# Side-chain replacements in a minibinder against a GNAT family N-acetyltransferase

A surface that mixes carboxylates with exposed hydrocarbon poses a double problem: a binder must cover the nonpolar patches while providing partners for the charged groups it shields from water. The site on this GNAT family N-acetyltransferase was such a surface, with acidic side chains lying among leucines, aromatic rings and a proline-rich loop. All structures here were computed, and every statement about binding is a prediction drawn from the modeled interface rather than a measurement.

Target sequence: MTTSVRAARTEDAAALEAIEVAADTLLIDRFSASDWPPPTDAEERASLPGFVLVAESAEAGEVPTPVGFVHVLEIDGHAHLEQLSVLPSFGRRGIGRRLVDAALAEARHRGHALITLRTYADVPWNAPFYASCGFIESEPDSDFHRRLVATEDALELAIHGRRLQMTAVL

Starting binder sequence: MSDDDFAALLTFQLVRYLRRFGRFRRFRSWDEFARFVVRILRAVFGLDDDSDSDDEIFRRFLERMERVWRRFRR

The predicted pose of the binder on its target:
Amino acid sequence: MTTSVRAARTEDAAALEAIEVAADTLLIDRFSASDWPPPTDAEERASLPGFVLVAESAEAGEVPTPVGFVHVLEIDGHAHLEQLSVLPSFGRRGIGRRLVDAALAEARHRGHALITLRTYADVPWNAPFYASCGFIESEPDSDFHRRLVATEDALELAIHGRRLQMTAVL
Amino acid sequence: MSDDDFAALLTFQLVRYLRRFGRFRRFRSWDEFARFVVRILRAVFGLDDDSDSDDEIFRRFLERMERVWRRFRR
């Protein structure tokens, strides 16, 4: 089993959508998952400034297949890790950490001094996981970061637990 | 900060919200959804009811959201 990380390509869109759907089912009522394909967000993702990195995995003699991705926004001079998704069947194999490490390296290469994210404080694969990757809890101290909080408040994301911002120095 | 970049981000986050939670927060009409979207816009951009400076931005954003609404109403 080998895993590598690369930049996303246009032809990855369907695979990234499938990864996102599979990763979300851990949080989705199974009643809804059987009725219709979820609407795509690929057009909206493609219109945002930043970058996407894809993790591929292959058994010996097989073609590498996307198994996870990370999406980093670059808005108003800020690098922000918007999404990290890994196929659940590939969980606990270090793929998420490899994606985060690659995102930090790419953001550093692009000249960013910091990268931020927002996540749940008390979910083990959220804030504790990102802490293990070098992120430290931080306060939203810019218009960009405050608008992210305002969006979360209006969408009531905190109904499922405390939300927080974390920052890694690059 | 570019309002266009943040409007695109807000659109993306609303689409993802609807994908994730749309089966729990059902909207019965476009008018109900549009009022929800306008409330979020005002909160995020710090606008109040007497602001008329960016009617075109609101109009364009609502047109984007109507296309999103049609995708989720299939």
């Amino acid at each position: 089993m080998t895993t590598s990380v690369r930049a996303a390509r246009t032809e990855d869109a369907a695979a990234l959508e499938a990864i996102e759907v599979a990763a979300d089912t851990l949080l989705i009522d199974r009643f809804s998952a059987s009725d219709w394909p979820p609407p795509t967000d690929a057009e909206e993702r493609a219109s945002l400034p930043g970058f996407v990195l894809v993790a591929e995995s292959a058994e010996a003699g097989e073609v590498p297949t996307p198994v996870g991705f990370v999406h980093v926004l670059e808005i108003d001079g800020h690098a922000h890790l918007e999404q990290l998704s890994v196929l659940p069947s590939f969980g606990r194999r270090g793929i998420g950490r490899r994606l985060v490490d690659a995102a930090l390296a790419e953001a550093r290469h692009r000249g960013h001094a910091l990268i931020t994210l927002r996540t749940y404080a008390d979910v083990p694969w959220n804030a504790p996981f990102y802490a293990s990757c070098g992120f430290i809890e931080s306060e939203p101290d810019s218009d960009f970061h405050r608008r992210l909080v305002a969006t979360e408040d209006a969408l009531e994301l905190a109904i499922h637990g405390r939300r927080l911002q974390m920052t890694a120095v690059l | 900060m570019s309002d266009d970049d943040f409007a695109a981000l807000l659109t993306f986050q609303l689409v993802r919200y609807l994908r994730r939670f749309g089966r729990f927060r059902r909207f019965r009409s476009w008018d109900e959804f549009a009022r929800f979207v306008v409330r979020i816009l005002r909160a995020v951009f710090g606008l109040d009811d007497d602001s008329d400076s960016d009617d075109e931005i609101f109009r364009r954003f609502l047109e984007r959201m109507e296309r999103v609404w049609r995708r989720f109403r299939r």

The 74-residue binder had three helices, the first of which supplied most of the contacts. Each design was made from, and compared with, the best one so far, called the incumbent.

## M1S

M1S was expected to enhance affinity greatly, and the design became the incumbent. The binder's terminal Met1 had rested against target Asp76, Phe144 and Arg147, with a backbone hydrogen bond to Asp76. Serine held no lasting contact, but binder Asp5 reached target Pro49, and binder Trp69 and Phe72 reached target Trp36. Removing the long side chain may have let the binder settle better overall.

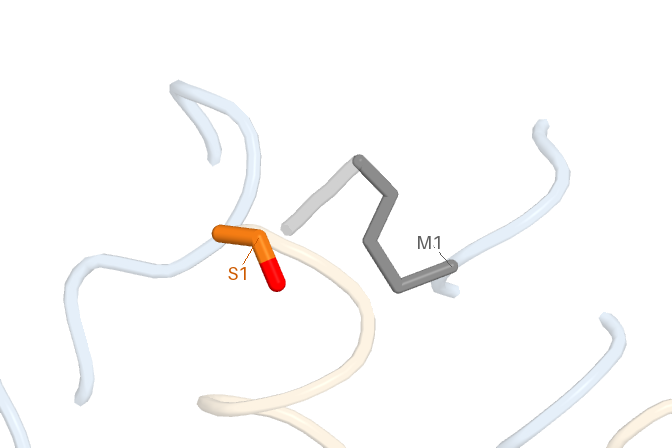
M1S, with the old binder laid onto the new pose, the old side chain gray and the new one orange; target residues, blue in close-ups, are too distant to appear. Dashes in these pictures mark polar contacts in a single prediction; the text follows the consensus of the predictions, so the two can differ.

## A8E

Predicted affinity was essentially unchanged by A8E, which was not kept. Binder Ala8, in the first helix, had only grazed target Ser47 and Leu48. Glutamate hydrogen-bonded to Ser47, but the newly acquired contacts with target Pro49 and Trp36 disappeared, perhaps offsetting that bond.

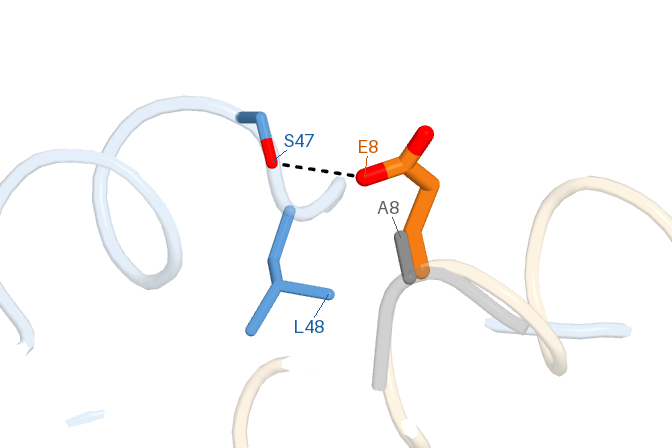
A8E beside target Ser47 and Leu48.

## R20S

R20S was expected to reduce affinity and was set aside. From the first helix, binder Arg20 had formed a salt bridge with target Asp24 and lain against target Leu27. Serine, short and uncharged, merely brushed the target loop from Asp35 to Pro38. The pose shifted, and binder Phe12 and Val15 left target Asp41, suggesting that the arginine helped position the helix.

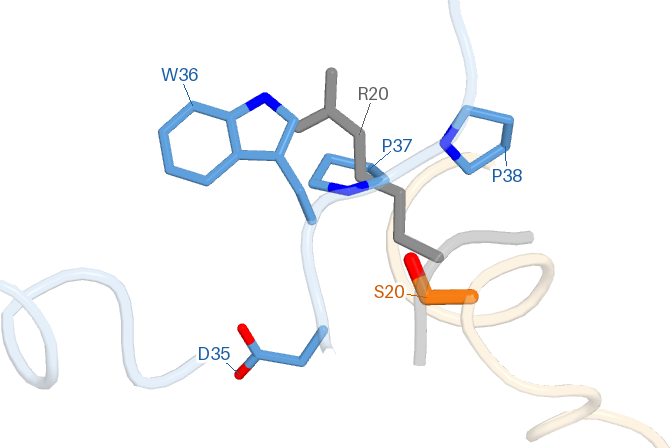
R20S near target Asp35, Trp36, Pro37 and Pro38, with the old binder laid onto the new pose.

## F72V

With F72V, no appreciable change in affinity was expected, so the incumbent stood. Binder Phe72, in the third helix, had covered target Trp36 and Pro39, whereas valine reached only Pro39. Binder Arg25 picked up contact with Trp36, and a large ring at position 72 appeared dispensable.

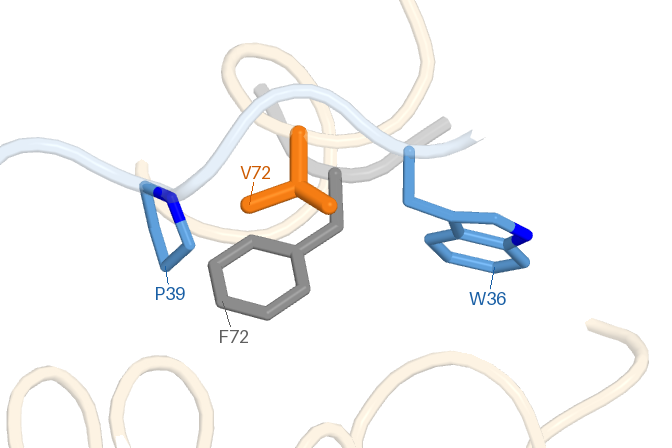
F72V beside target Trp36 and Pro39.

## L14Q

A large reduction in affinity was expected from L14Q, and it was discarded. Binder Leu14, in the first helix, had scarcely reached target Leu155. Glutamine made fuller contact with it, yet the pose moved and binder Val15 lost target Asp41 and Glu44. A polar amide may have been poorly suited to this nonpolar neighborhood.

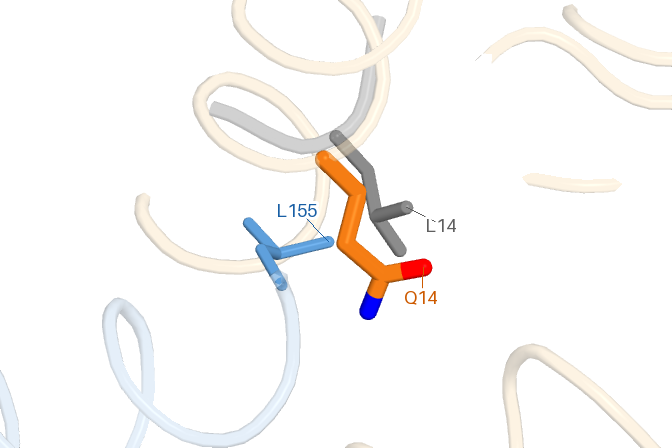
L14Q beside target Leu155.

## F6M

F6M was expected to reduce affinity, leaving the incumbent in place. Near the start of the first helix, binder Phe6 had fitted against target Phe144, Arg147 and Leu148. Methionine kept the first two but lost Leu148. A flexible chain probably filled this patch less well than a flat, rigid ring.

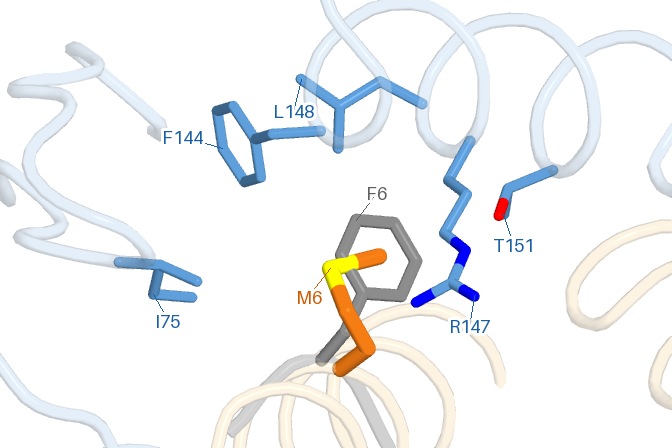
F6M among target Ile75, Phe144, Arg147, Leu148 and Thr151.

## F21N

The next design, F21N, was expected to enhance affinity and replaced the incumbent. At the far end of the first helix, binder Phe21 had leaned on target Phe31, while asparagine had no persistent partner. The neighboring binder Arg20 added close packing to its salt bridge with target Asp24. Removing the ring may have eased that approach, although the contacts offered no firm explanation.

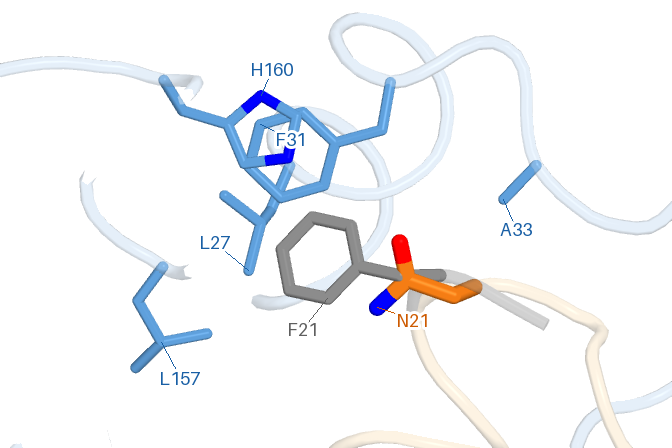
F21N near target Leu27, Phe31, Ala33, Leu157 and His160.

## F6Y

Affinity was expected to fall with F6Y, which was not retained. Binder Tyr6 hydrogen-bonded to target Asp76 and touched target Ile75, but gave up the phenylalanine's contact with target Leu148. The salt bridge from binder Asp3 to target Arg147 also broke. Tyrosine and methionine had both lost Leu148, suggesting that this nonpolar contact was worth more than an added hydrogen bond.

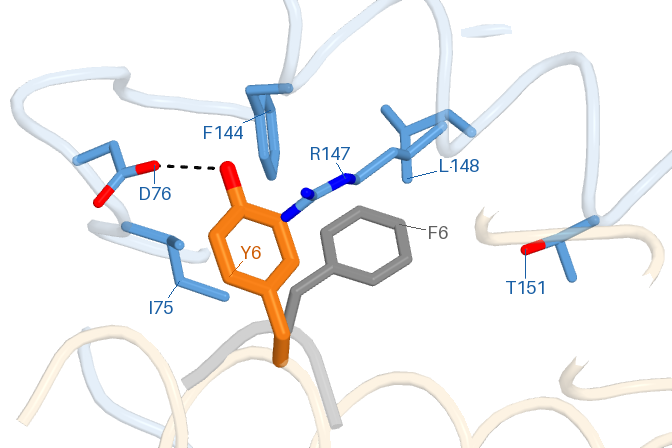
F6Y among target Ile75, Asp76, Phe144, Arg147, Leu148 and Thr151.

## R16Y

R16Y was expected to reduce affinity sharply and was rejected. From the middle of the first helix, binder Arg16 had formed a salt bridge with target Glu82 and a hydrogen bond with target Gln83. Tyrosine instead met target Glu20 and hydrogen-bonded to target Asp24, while binder Leu9 and Phe12 each lost packing partners. A neutral phenol apparently could not substitute for a cation at Glu82.

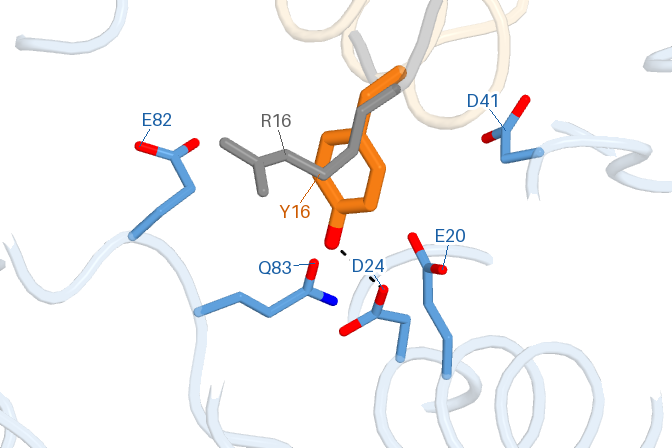
R16Y among target Glu20, Asp24, Asp41, Glu82 and Gln83.

## L14I

Enhanced affinity was expected for L14I, making it the incumbent. Binder Leu14 had by then been packed against target Leu155, which isoleucine only skimmed. Elsewhere, binder Gln13 gained target Thr151 and binder Val44 regained target Ala150. Together with the glutamine result, this suggested that nonpolar character and shape at position 14 mattered more than direct contact with Leu155.

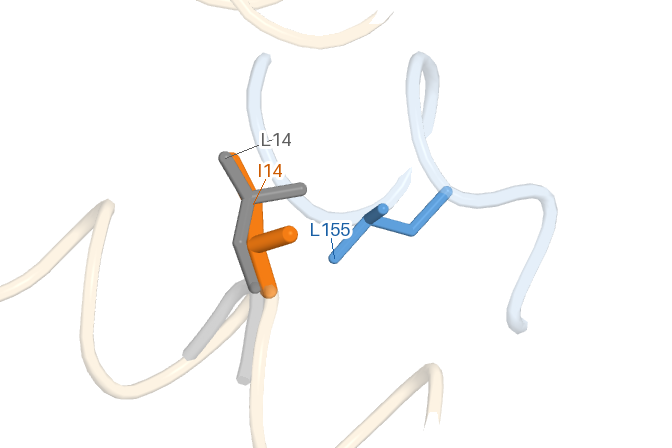
L14I beside target Leu155.

## S2A, Y17F, R25G and F72E

Together, S2A, Y17F, R25G and F72E left expected affinity about level, and none was adopted at this step. Binder Ala2 settled on target Asp76, which serine had hardly touched. Binder Phe17 kept target Leu155 but lost Leu157. In the binder's loop, Gly25 gave up the arginine's contacts with target Ser32, Asp35 and Trp36, and binder Glu72 lost the ring's contacts with target Pro39 and Thr40. The pose shifted, with binder Arg20 finding a salt bridge to target Glu20 that may have offset some losses.

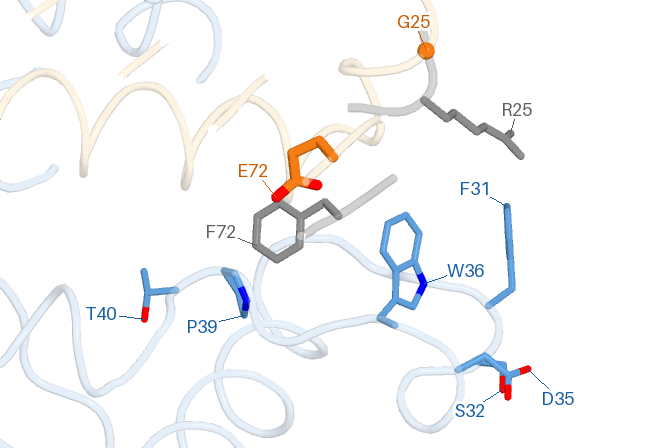
R25G and F72E near target Phe31, Ser32, Asp35, Trp36, Pro39 and Thr40.

## S2A, Y17H, L41Y and F72E

The combination of S2A, Y17H, L41Y and F72E was expected to enhance affinity, and all four replacements were carried forward. Binder Ala2 again met target Asp76, binder His17 kept target Leu155 but not Leu157, and binder position 41, in the second helix, remained out of contact. This time binder Glu72 lay against target Pro39 and hydrogen-bonded to both the backbone and side chain of target Thr40. The retained binder Arg25 exchanged its salt bridge to target Asp35 for a hydrogen bond to the backbone of target Pro37. These bonds plausibly secured the proline-rich loop, but no single replacement could be credited.

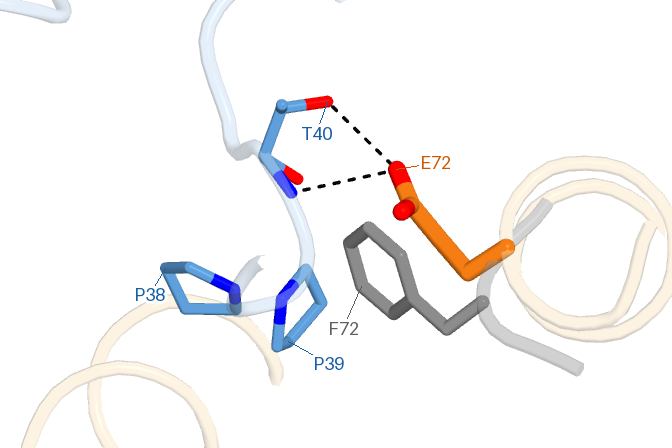
F72E beside target Pro38, Pro39 and Thr40.

## A43I, D49E, D54I and V68I

A design carrying A43I, D49E, D54I and V68I was expected to reduce affinity and was dropped. Binder Ile43, like the alanine before it, made only glancing contact near target Ala150, and binder positions 49 and 54 stayed away from the target. Binder Ile68 loosened the contact that valine had made with target Glu44. Binder Phe12 and Gln13 both lost target Glu82, a possible cost that could not be traced to one replacement.

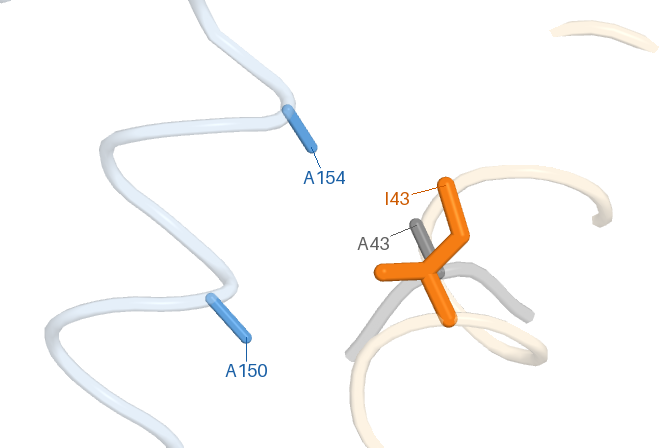
A43I near target Ala150 and Ala154.

## R25L

R25L was expected to reduce affinity substantially, so arginine stayed. Binder Arg25 had lain along target Trp36 and donated a hydrogen bond to the backbone of target Pro37. Leucine, which has no side-chain donor, did neither, and the binder shifted, pulling its Phe12 and Gln13 off target Glu82. The arginine probably steadied this pose, although its removal had been tolerated in the earlier combination containing glycine.

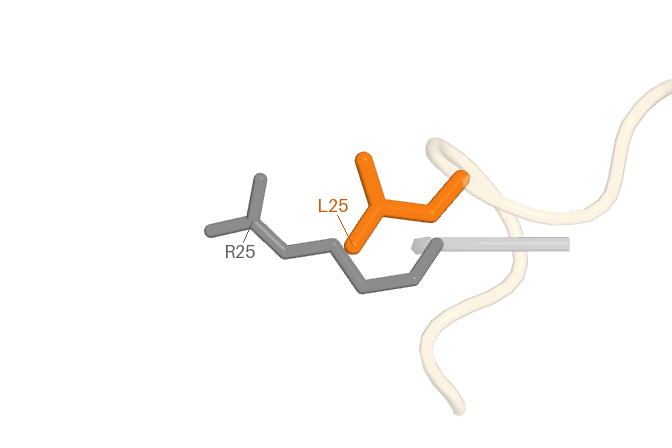
R25L, with the old binder laid onto the new pose and no target residue near enough to draw.

## D5E, R20D, R25W and A43I

Combining D5E, R20D, R25W and A43I was expected to reduce affinity steeply, and the incumbent remained. Binder Glu5 preserved contact with target Pro49 and Ile75, and binder Ile43 stayed marginal. Binder Asp20 lost the salt bridge to target Asp24, binder Trp25 found no stable partner, and the pose changed. Trading two cations for an anion and a neutral ring near an acidic surface was a likely cause, though the effects were not separable.

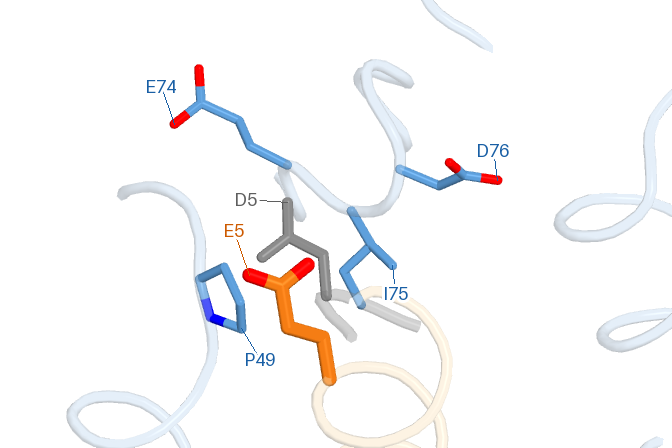
D5E beside target Pro49, Glu74, Ile75 and Asp76.

## R20W

For R20W, a marked reduction in affinity was expected, and it was not kept. Binder Trp20 still touched target Asp24, but offered a neutral hydrogen bond in place of the salt bridge. The binder moved, and its Gln13 and Arg16 lost contacts with target Glu82. Since both small serine and bulky tryptophan fared worse, arginine's charge and reach seemed to be what this position needed.

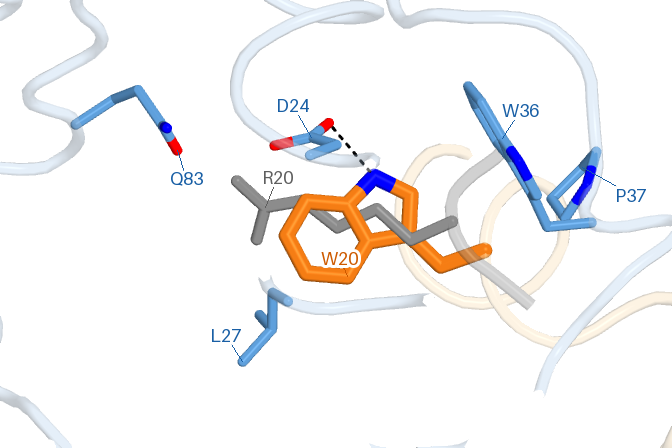
R20W among target Asp24, Leu27, Trp36, Pro37 and Gln83.

## R19Y

R19Y was expected to reduce affinity severely and was abandoned. From the first helix, binder Arg19 had bridged the carboxylates of target Glu20, Asp24 and Asp41 while resting on target Pro38 and Pro39. Tyrosine maintained none of these contacts, and the pose shifted. The acidic cluster had presumably lost a central counter-ion.

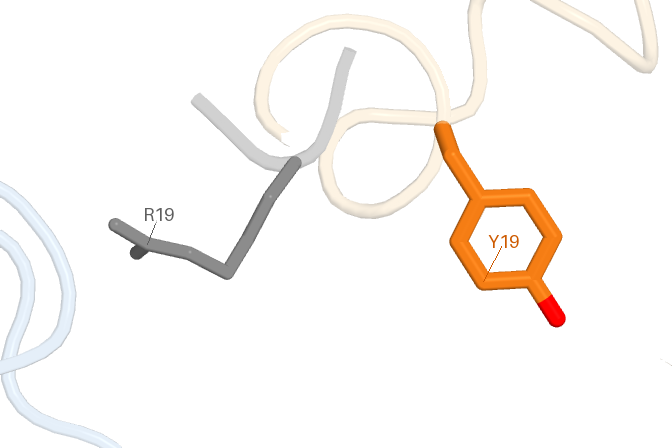
R19Y, with the old binder laid onto the new pose and no target residue within drawing range.

## R39Y

Affinity was expected to drop considerably with R39Y, and the incumbent was retained. Binder Arg39, in the second helix, had only brushed target Ala154. Tyrosine pressed against it, but the binder moved, its Phe12 and Gln13 lost target Glu82, and its Arg20 came near the like-charged target Arg45. The peripheral ring may have displaced more valuable central contacts.

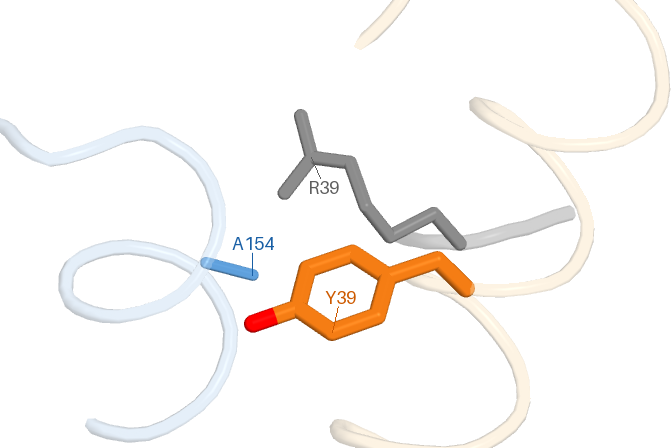
R39Y beside target Ala154, with the old binder laid onto the new pose.

## The final design

The best design carried M1S, S2A, L14I, Y17H, F21N, L41Y and F72E. Its interface was predicted with confidence, and it was expected to enhance affinity greatly over the starting binder.

Final binder sequence: SADDDFAALLTFQIVRHLRRNGRFRRFRSWDEFARFVVRIYRAVFGLDDDSDSDDEIFRRFLERMERVWRRERR

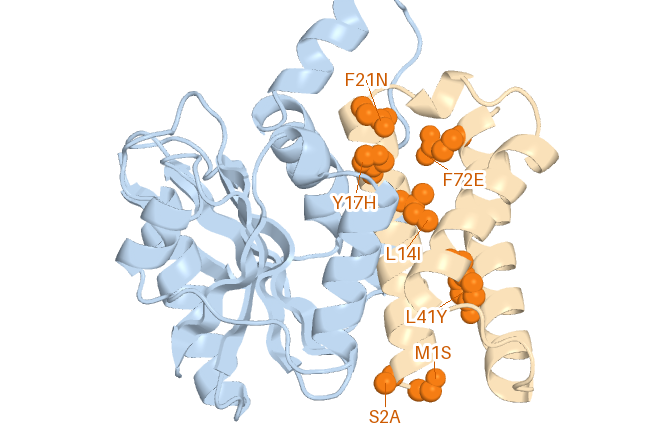
The final complex, with the target pale blue, the binder pale orange and side chains that differ from the start shown as orange spheres.

## What the target wants from a binder

The predictions favored a first helix with nonpolar packing at one end and positive charge at the other. Binder position 6 was best served by phenylalanine against target Phe144, Arg147 and Leu148. Arginine was preferred at binder position 16 for target Glu82, at 19 for target Glu20, Asp24 and Asp41, and at 20 for target Asp24. Binder Leu9, Phe12 and Gln13 were never replaced, but many poorer designs lost the contacts of the latter two with target Glu82.

Around this core, the models favored isoleucine at binder position 14, small polar residues at 1 and 21, and arginine at 25 to engage target Trp36 and Pro37. Glutamate at binder position 72 could bond to target Thr40, but was favored only as part of a combination.

The predictions argued against removing the first helix's interfacial arginines, putting glutamine at binder position 14, or adding a ring at 39. A new local contact was generally a poor trade when it disturbed the seating of the first helix.